# Substitutions in a nanobody against a glutaredoxin domain-containing protein

The target was a glutaredoxin domain-containing protein from the Terrabacteria group: MTQDRGASLGLSEGIIIYGTDWCPDCIRARRFLDRNKVAYTWIDTDKDRLAEAFVRHSNNGKRIVPTILFPDGTILAEPSDQALAEKLELPE

The starting binder was a nanobody (VHH): QLQLVESGGGLVQPGGSLRLSCEASGFTSNTIGMGWYRQAPGKQRELVAFIFSVGFIIYADSVKGRFTISRDNAKNTVYLQMNSLRPEDTAIYYCATRSFGGTYNARPYYYWGKGTPVTVSS

Computed backbone of the complex, before any changes:
């Protein structure tokens, strides 16, 4: 396990998906990432007050799922598989 | 291993101020954010303030305008400035990081400090 001196409390090194289990767009996005072997963290906005607040903040007060945070700080809301492929530089 | 060390708690009169510090060591890059929770006797632990890795900040309604969370990334430290303290702010204040497991479809979890007690009393 590598200890990172001077490591920031800033941006994470991973992809974070905020969403709900019942949302078809969330299911599609997770399946896309899974088949491309892209690691991510799943956060259920129905069970997580911090997640709900973050999603609304990211989307002008609206609860839009999935909302996906990337390591570079970019946020995509309801991205298509094509948008995910472009963001991750993956073949479609 | 990630360790969180809180300091700055104590006894203060109503209307007073305290500044809590939380230094993280053994930090991993899998952190979603960091913040403060508190637990009074007989109550559930509740969010006080949280700062996401991307800089977004959330406060509990009961502390908005009185408490300020900030961070110093160079020191891996998060601060909670508590002003206009009230008796109902009496609790053990816990620093927490919110992290993820680093596998496919991982679930987030918390690392907790041992807590620093704050008592607001005349």
């Amino acid at each position: 396990m590598t200890q990172d001196r001077g490591a920031s409390l800033g941006l994470s090194e991973g992809i974070i998906i905020y969403g709900t289990d019942w949302c078809p767009d969330c299911i599609r996005a997770r399946r896309f990432l899974d088949r491309n072997k892209v690691a991510y963290t799943w956060i259920d906005t129905d069970k997580d007050r911090l997640a709900e607040a973050f999603v609304r903040h990211s989307n002008n007060g609206k609860r839009i799922v999935p909302t996906i945070l990337f390591p570079d700080g970019t946020i995509l809301a309801e991205p298509s598989d094509q948008a995910l492929a472009e963001k991750l530089e993956l073949p479609e | 291993q990630l360790q969180l060390v809180e300091s700055g708690g104590g006894l203060v009169q109503p209307g007073g101020s305290l500044r809590l510090s939380c230094e993280a060591s053994g930090f991993t890059s899998n952190t979603i954010g960091m913040g403060w929770y508190r637990q009074a006797p007989g109550k559930q632990r509740e969010l006080v303030a949280f700062i996401f890795s991307v800089g977004f900040i959330i406060y509990a309604d009961s502390v908005k305008g009185r408490f300020t969370i900030s961070r110093d990334n160079a020191k891996n430290t998060v601060y909670l400035q508590m002003n206009s303290l009230r008796p109902e702010d009496t609790a053990i204040y816990y620093c927490a990081t919110r992290s993820f497991g680093g596998t496919y479809n991982a679930r987030p979890y918390y690392y907790w400090g041992k807590g620093t007690p704050v008592t607001v009393s005349s």

The target site spanned strand residues, including I16, T41, W42 and I43, and a helical stretch carrying R49, L50, A53, F54 and H57. Loops contributed S8 to G14, K37 to Y40, and the acidic D48. Numbering runs sequentially along each chain and follows no antibody scheme.

Every structure and outcome here was computed rather than measured, with each effect judged by comparing predicted interfaces. Each trial was made on the best design so far, called the template.

## Trial 1: F56Q

F56Q, in the binder's CDR2, was predicted to reduce affinity. It exchanged an aromatic ring for a flexible, polar amide. Neither the starting design nor the variant could be placed reliably on the target, so no contacts explained the loss. The starting design remained the template.

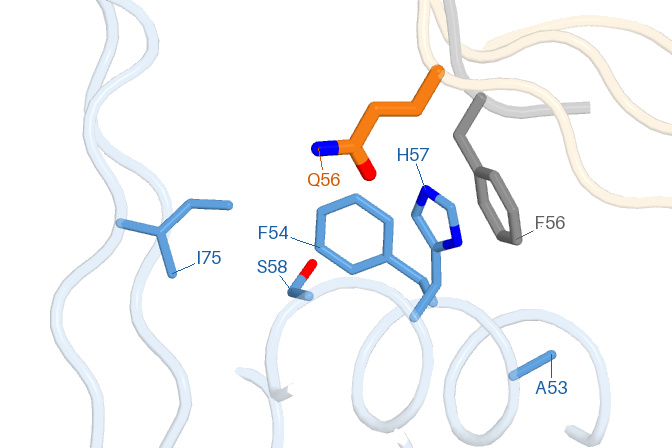
F56Q near target A53, F54, H57, S58 and I75, with the old side chain in gray, the new one in orange and target residues in blue. Each close-up shows one of several predicted models, with close polar atoms joined by dashes; the description keeps to bonds found in a majority of the models.

## Trial 2: P108V

With P108V in CDR3, the binder was predicted to perform about like the template. The valine rested against target I43, a natural pairing of branched hydrocarbon side chains. The template's uncertain pose offered nothing to compare that contact with, and the substitution was not kept.

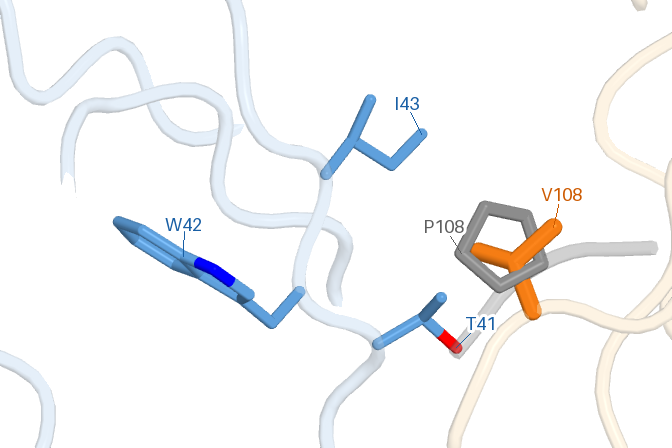
P108V beside target T41, W42 and I43.

## Trial 3: F56Y

The F56Y variant was predicted to bind worse. Tyrosine kept the ring and added only a hydroxyl, but again there was no dependable pose to inspect. Since glutamine had also fallen short, binder position 56 may prefer a wholly nonpolar side chain. F56 stayed.

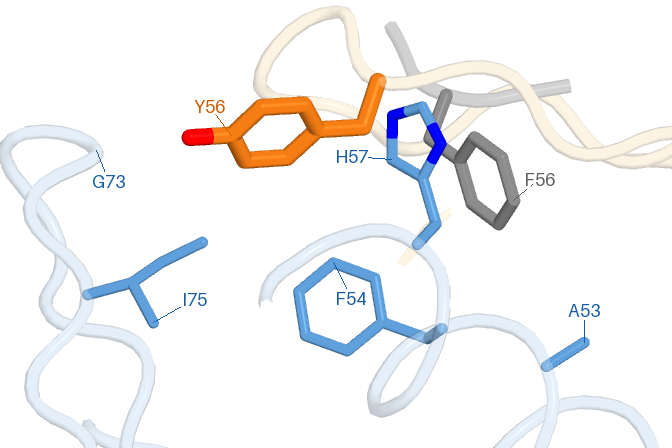
F56Y with target A53, F54, H57, G73 and I75.

## Trial 4: T103G+P108S

With T103G+P108S in CDR3, predicted binding appeared enhanced. Unlike the template, this variant settled into a credible pose. Binder G103 lay at the edge of target A39 and Y40, while binder S108 grazed target T41, W42 and I43.

Such light contacts suggested an effect on loop shape, since adding glycine and removing proline both give a backbone more freedom. Neither substitution could be credited alone, and both entered the template.

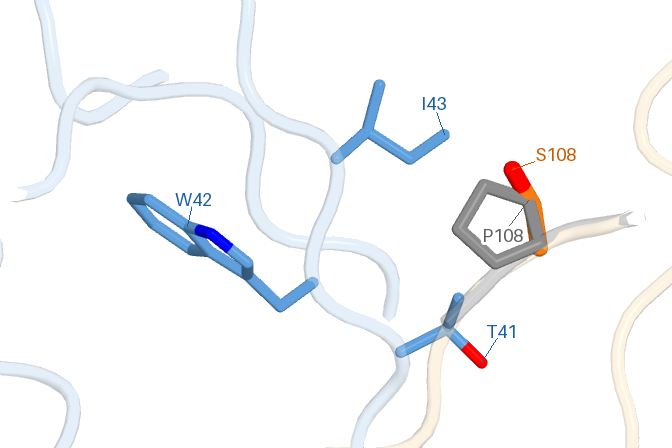
P108S alongside target T41, W42 and I43.

## Trial 5: I58L+F100Y

I58L+F100Y was computed to be an affinity-enhancing change. In CDR2, I58 had only brushed target L50 and A53, whereas leucine, which branches farther from the backbone, fitted against both. In CDR3, Y100 kept the phenylalanine's contacts with target I16 and T41 and leaned on G14 in place of S12.

Elsewhere, binder S108 closed up to target I43, and binder R107 met target W42 while approaching the similarly charged R30. Binder S53 lost a hydrogen bond to the backbone of target G10. Closer packing plausibly outweighed these costs, and the pair was carried forward.

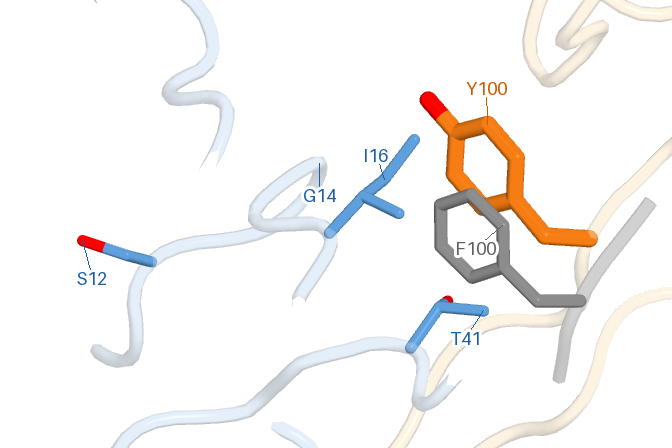
F100Y among target S12, G14, I16 and T41.

## Trial 6: F50R

The binder carrying F50R was predicted to underperform the template by a wide margin. In CDR2, F50 had lain against target L50, and with arginine there the complex no longer had a trustworthy pose. A charged group probably made a poor partner for the leucine, because burying it would strip away water with little in return. F50 was retained.

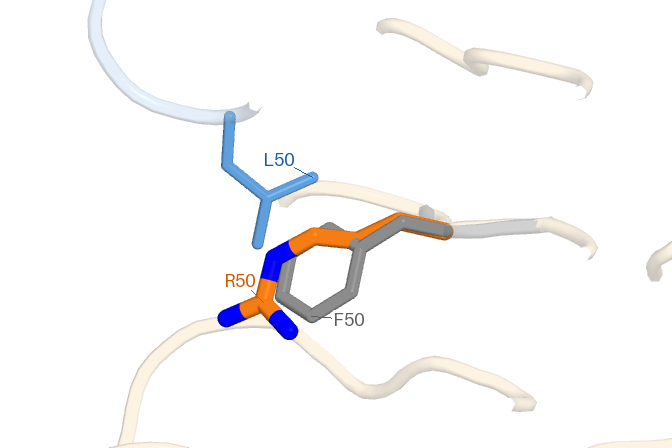
F50R laid onto the earlier design's pose, next to target L50.

## Trial 7: Y104W+R107L

For Y104W+R107L, the modelled interface bound worse. Binder Y104 had stretched along target K37, V38 and A39 and hydrogen-bonded to the K37 backbone. Tryptophan lacked that bond and touched target D34 and A39 instead.

Binder L107 removed the charge conflict with target R30, but it gave up the arginine's contact with target W42 and only skimmed T41. Either set of losses could have outweighed a new contact between binder Y100 and target S12. The template was unchanged.

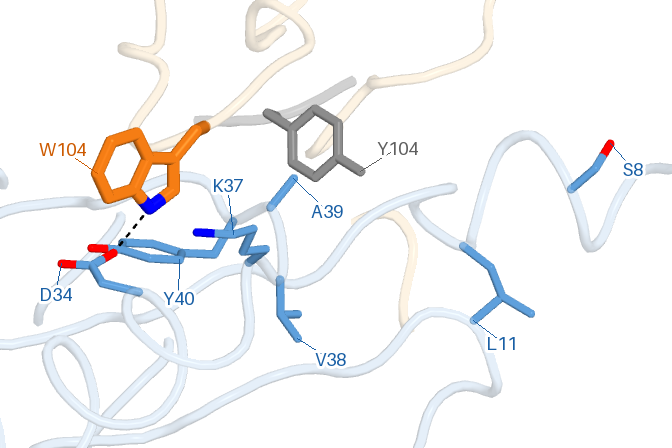
Y104W with nearby target residues, including D34, K37, V38 and A39.

## Trial 8: L58Y

In the presence of L58Y, computed binding appeared stronger. The tyrosine sat against target L50 and A53, as the leucine had, while binder Y110 lost its contact with target L50. A broad ring may have covered this part of the helix more fully, although the contacts alone did not explain the gain. Y58 joined the template.

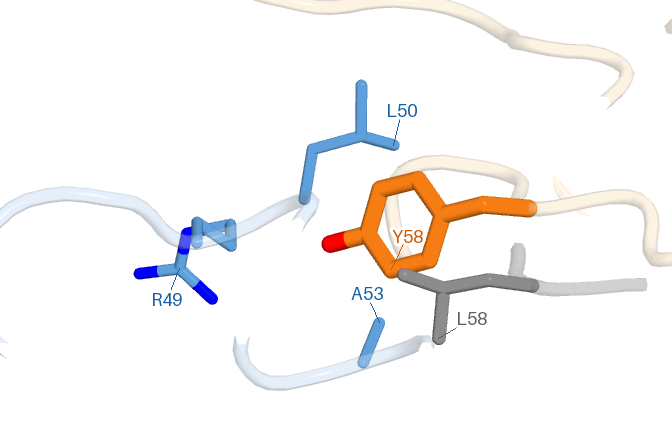
L58Y beside target R49, L50 and A53.

## Trial 9: R98F+N105E

R98F+N105E was predicted to reduce affinity sharply. Binder R98 had formed a salt bridge with target D48 and rested on I43. Binder N105 had hydrogen-bonded to target R30 and held target Y40 through both packing and a backbone-to-backbone hydrogen bond.

The variant could not be positioned with any certainty. Phenylalanine cannot form a salt bridge, and glutamate, though opposite in charge to target R30, may have been too long for the asparagine's niche. Their effects could not be separated, and both were discarded.

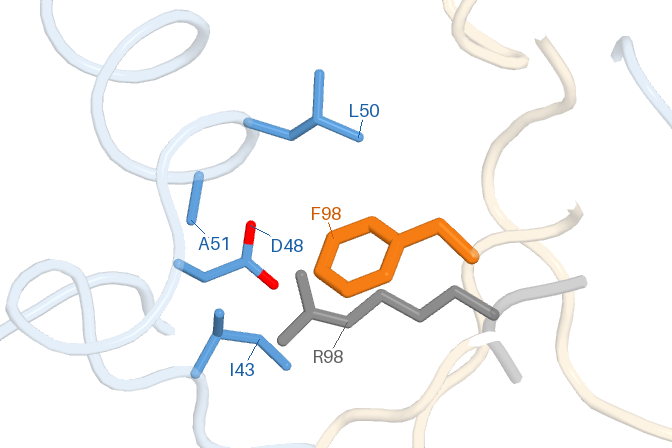
R98F with target I43, D48, L50 and A51.

## Trial 10: F52Y

With F52Y, the binder fell behind the template in predicted binding. The CDR2 ring still met target L50 and F54, and its new hydroxyl hydrogen-bonded to the L50 backbone. However, binder Y100 lost contact with target I16. The added bond may not have repaid the cost of bringing a polar group into a greasy patch, so F52 stayed.

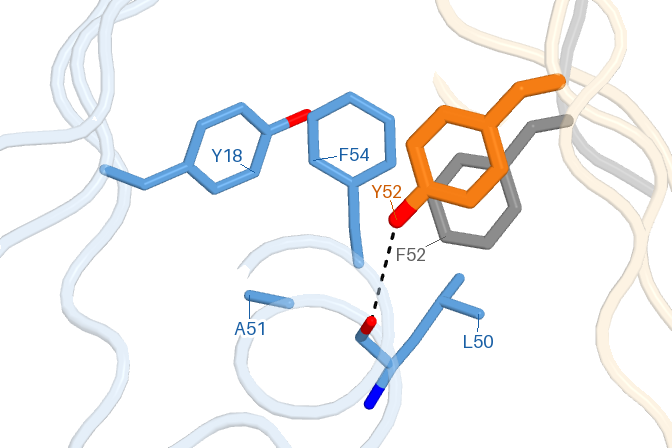
F52Y among target Y18, L50, A51 and F54.

## Trial 11: R98Q

The R98Q variant was predicted to bind much as the template did. Glutamine replaced the salt bridge to target D48 with a hydrogen bond and let go of target I43. Binder Y110 also gained a hydrogen bond to target D48, while binder Y58 slipped off target L50.

Neutral hydrogen bonds could apparently stand in for the charge pair, so losing the positive charge was unlikely to be the whole story in trial 9. The template kept R98.

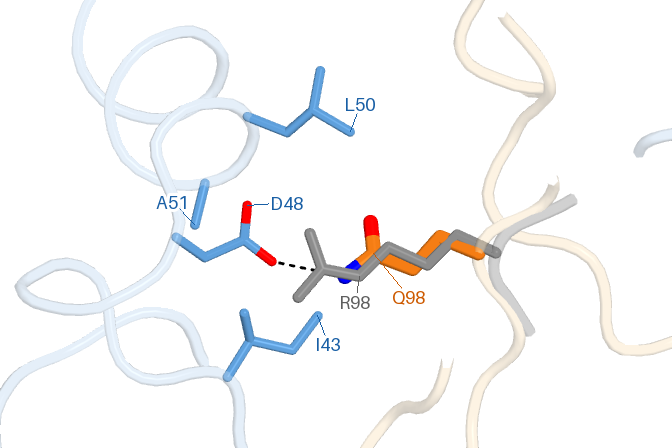
R98Q near target I43, D48, L50 and A51.

## Trial 12: G103W+R107L

With G103W+R107L, modelled binding appeared diminished. For all its bulk, binder W103 made only the glancing contact with target A39 and Y40 that glycine had. Binder L107 escaped the repulsion from target R30 but hardly reached T41 and W42, and binder Y104 lost its hydrogen bond to the backbone of target K37.

R107L had now appeared in two unfavorable pairs. That hinted that the arginine's contact with target W42 was useful, though neither pair isolated it. Both substitutions were dropped.

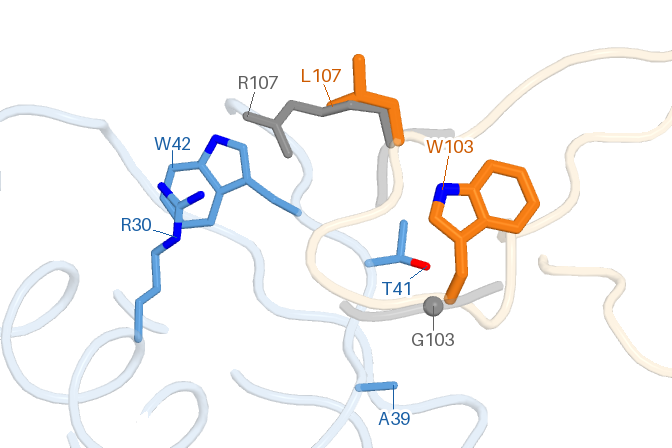
G103W and R107L with target R30, A39, T41 and W42.

## Trial 13: Y100V+S108P

Y100V+S108P came out as an affinity-reducing change in the prediction. In the current template, Y100 hydrogen-bonded to target S12 and the backbones of E13 and G14, and lay against G14, I16 and T41. Valine kept only T41. Binder P108 touched target I43, as serine had.

The effects spread: binder I32 parted from target I16, and binder Y104 traded its hold on target K37 for a hydrogen bond to target D34. The restored proline may have constrained CDR3 unhelpfully, but the valine could also have contributed. Neither was adopted.

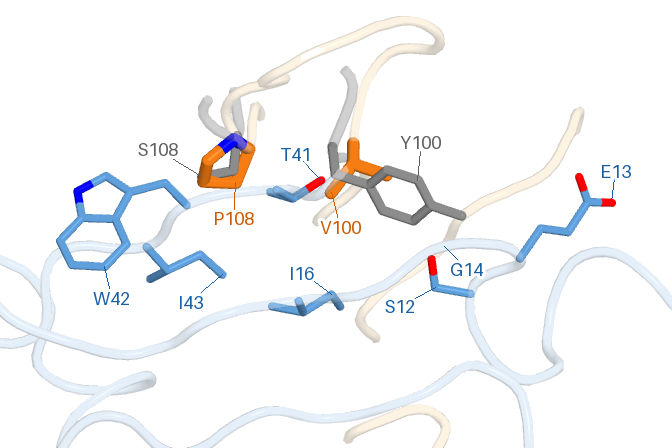
Y100V and S108P with target S12 to G14, I16 and T41 to I43.

## Trial 14: S29T

The S29T binder was expected to perform on a par with the template. In CDR1, S29 had touched and hydrogen-bonded to target E13, whereas threonine made no lasting contact with the target. Binder R107 also no longer sat close to target R30. The lost bond may have been worth little, or reduced repulsion may have offset it. S29 remained.

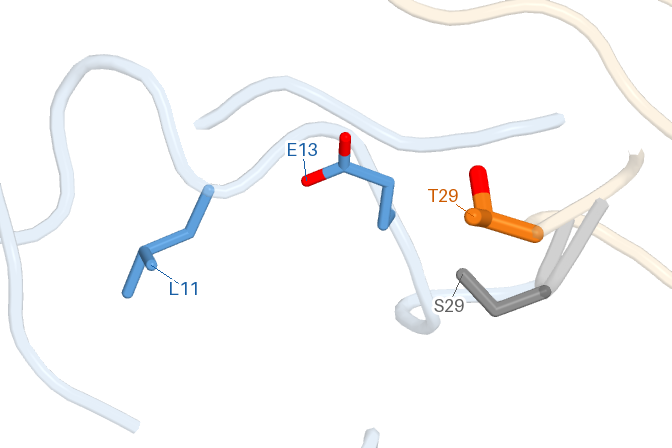
S29T near target L11 and E13.

## Trial 15: F52L+Y100V

For F52L+Y100V, the predicted interface bound about as well as before. Binder L52 preserved the contacts with target L50 and F54. Binder V100 gave up the tyrosine's hydrogen bonds but reached both I16 and T41 on the target. New contacts joined binder V54 to target L11 and binder A106 to target T41.

Unless the substitutions compensated for each other, position 52 did not need a ring and the Y100 hydrogen bonds were dispensable. That cast more suspicion on the proline in trial 13. The template stayed as it was.

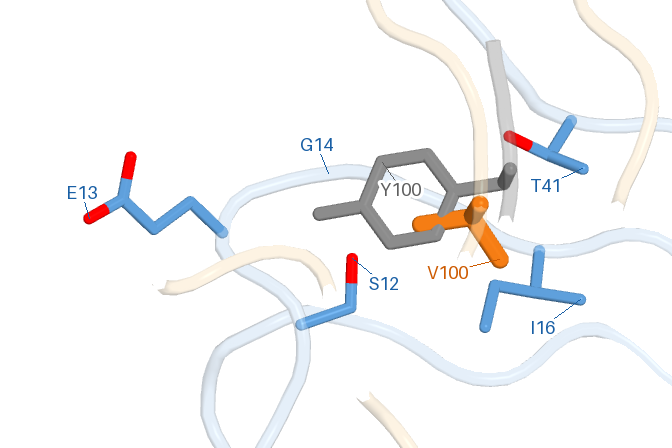
Y100V beside target S12, E13, G14, I16 and T41.

## Trial 16: Y100A

With Y100A, binding appeared enhanced in the prediction. Alanine touched only target T41, giving up the tyrosine's interactions with target S12, E13, G14 and I16. Binder Y104 also lost its hydrogen bond to the backbone of target K37.

These losses did not explain the improvement. One possibility is that the tyrosine's bonds barely paid for displacing water, while a small, unbranched residue let CDR3 settle more comfortably. Y100A was kept.

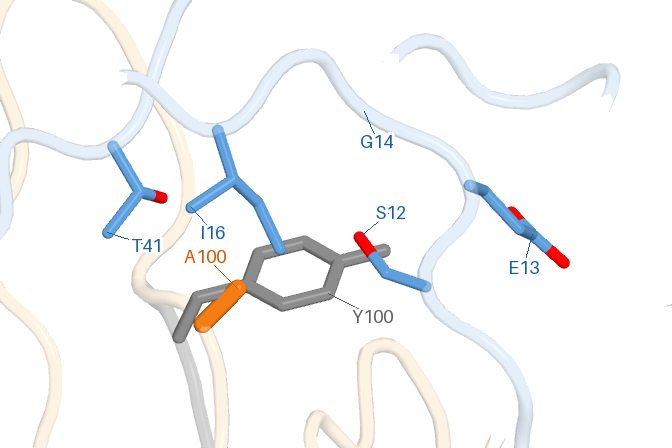
Y100A with target S12, E13, G14, I16 and T41.

## The final design

The best design overall came from trial 16 and differed from the start by I58Y+F100A+T103G+P108S: QLQLVESGGGLVQPGGSLRLSCEASGFTSNTIGMGWYRQAPGKQRELVAFIFSVGFIYYADSVKGRFTISRDNAKNTVYLQMNSLRPEDTAIYYCATRSAGGGYNARSYYYWGKGTPVTVSS

It ranked far above the starting design, and its interface was predicted with confidence.

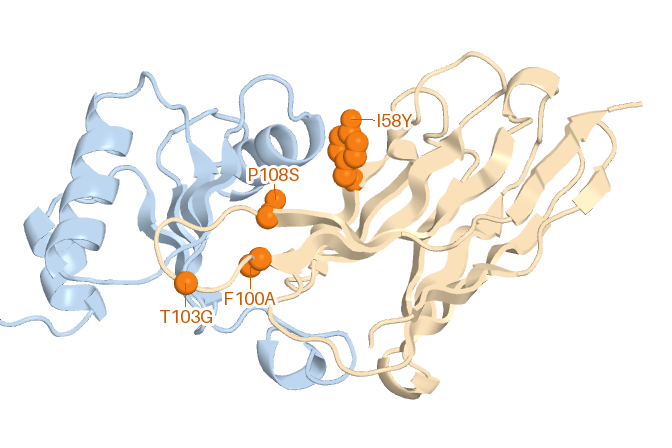
The whole final complex, with the target in pale blue, the binder in pale orange and side chains that differ from the start as orange spheres.

## What this target wants from a binder

The predictions favored a hydrophobic cover for the target helix bearing L50, A53 and F54, supplied by binder L47, F50, F52, V54, F56 and Y58. Binder positions 50, 52 and 56 did best with nonpolar side chains. Position 58 did best with tyrosine, which also hydrogen-bonded to target R49 in the final complex. Away from the helix, binder I32 met target I16, and framework residues R71 and N73 lay against target L9.

CDR3 relied heavily on its backbone, with binder N105 pairing with target Y40 and binder A106 with target Y40 and W42. Around that pairing, the predictions favored small residues: alanine at 100, and glycine at 103 together with serine at 108. Larger side chains remained where binder Y104 covered target K37 to A39 and binder R107 met target W42. Binder position 98 suited a hydrogen-bond donor for target D48, either arginine or glutamine.

The predictions argued most strongly against arginine at binder position 50 and the R98F+N105E pair. They also disfavored added polarity at 52 or 56, and the combinations that put leucine at 107 or returned proline to 108. Extra side-chain hydrogen bonds were an unreliable guide to predicted affinity, which was highest with nonpolar packing on the helix and a CDR3 lying backbone to backbone with the target.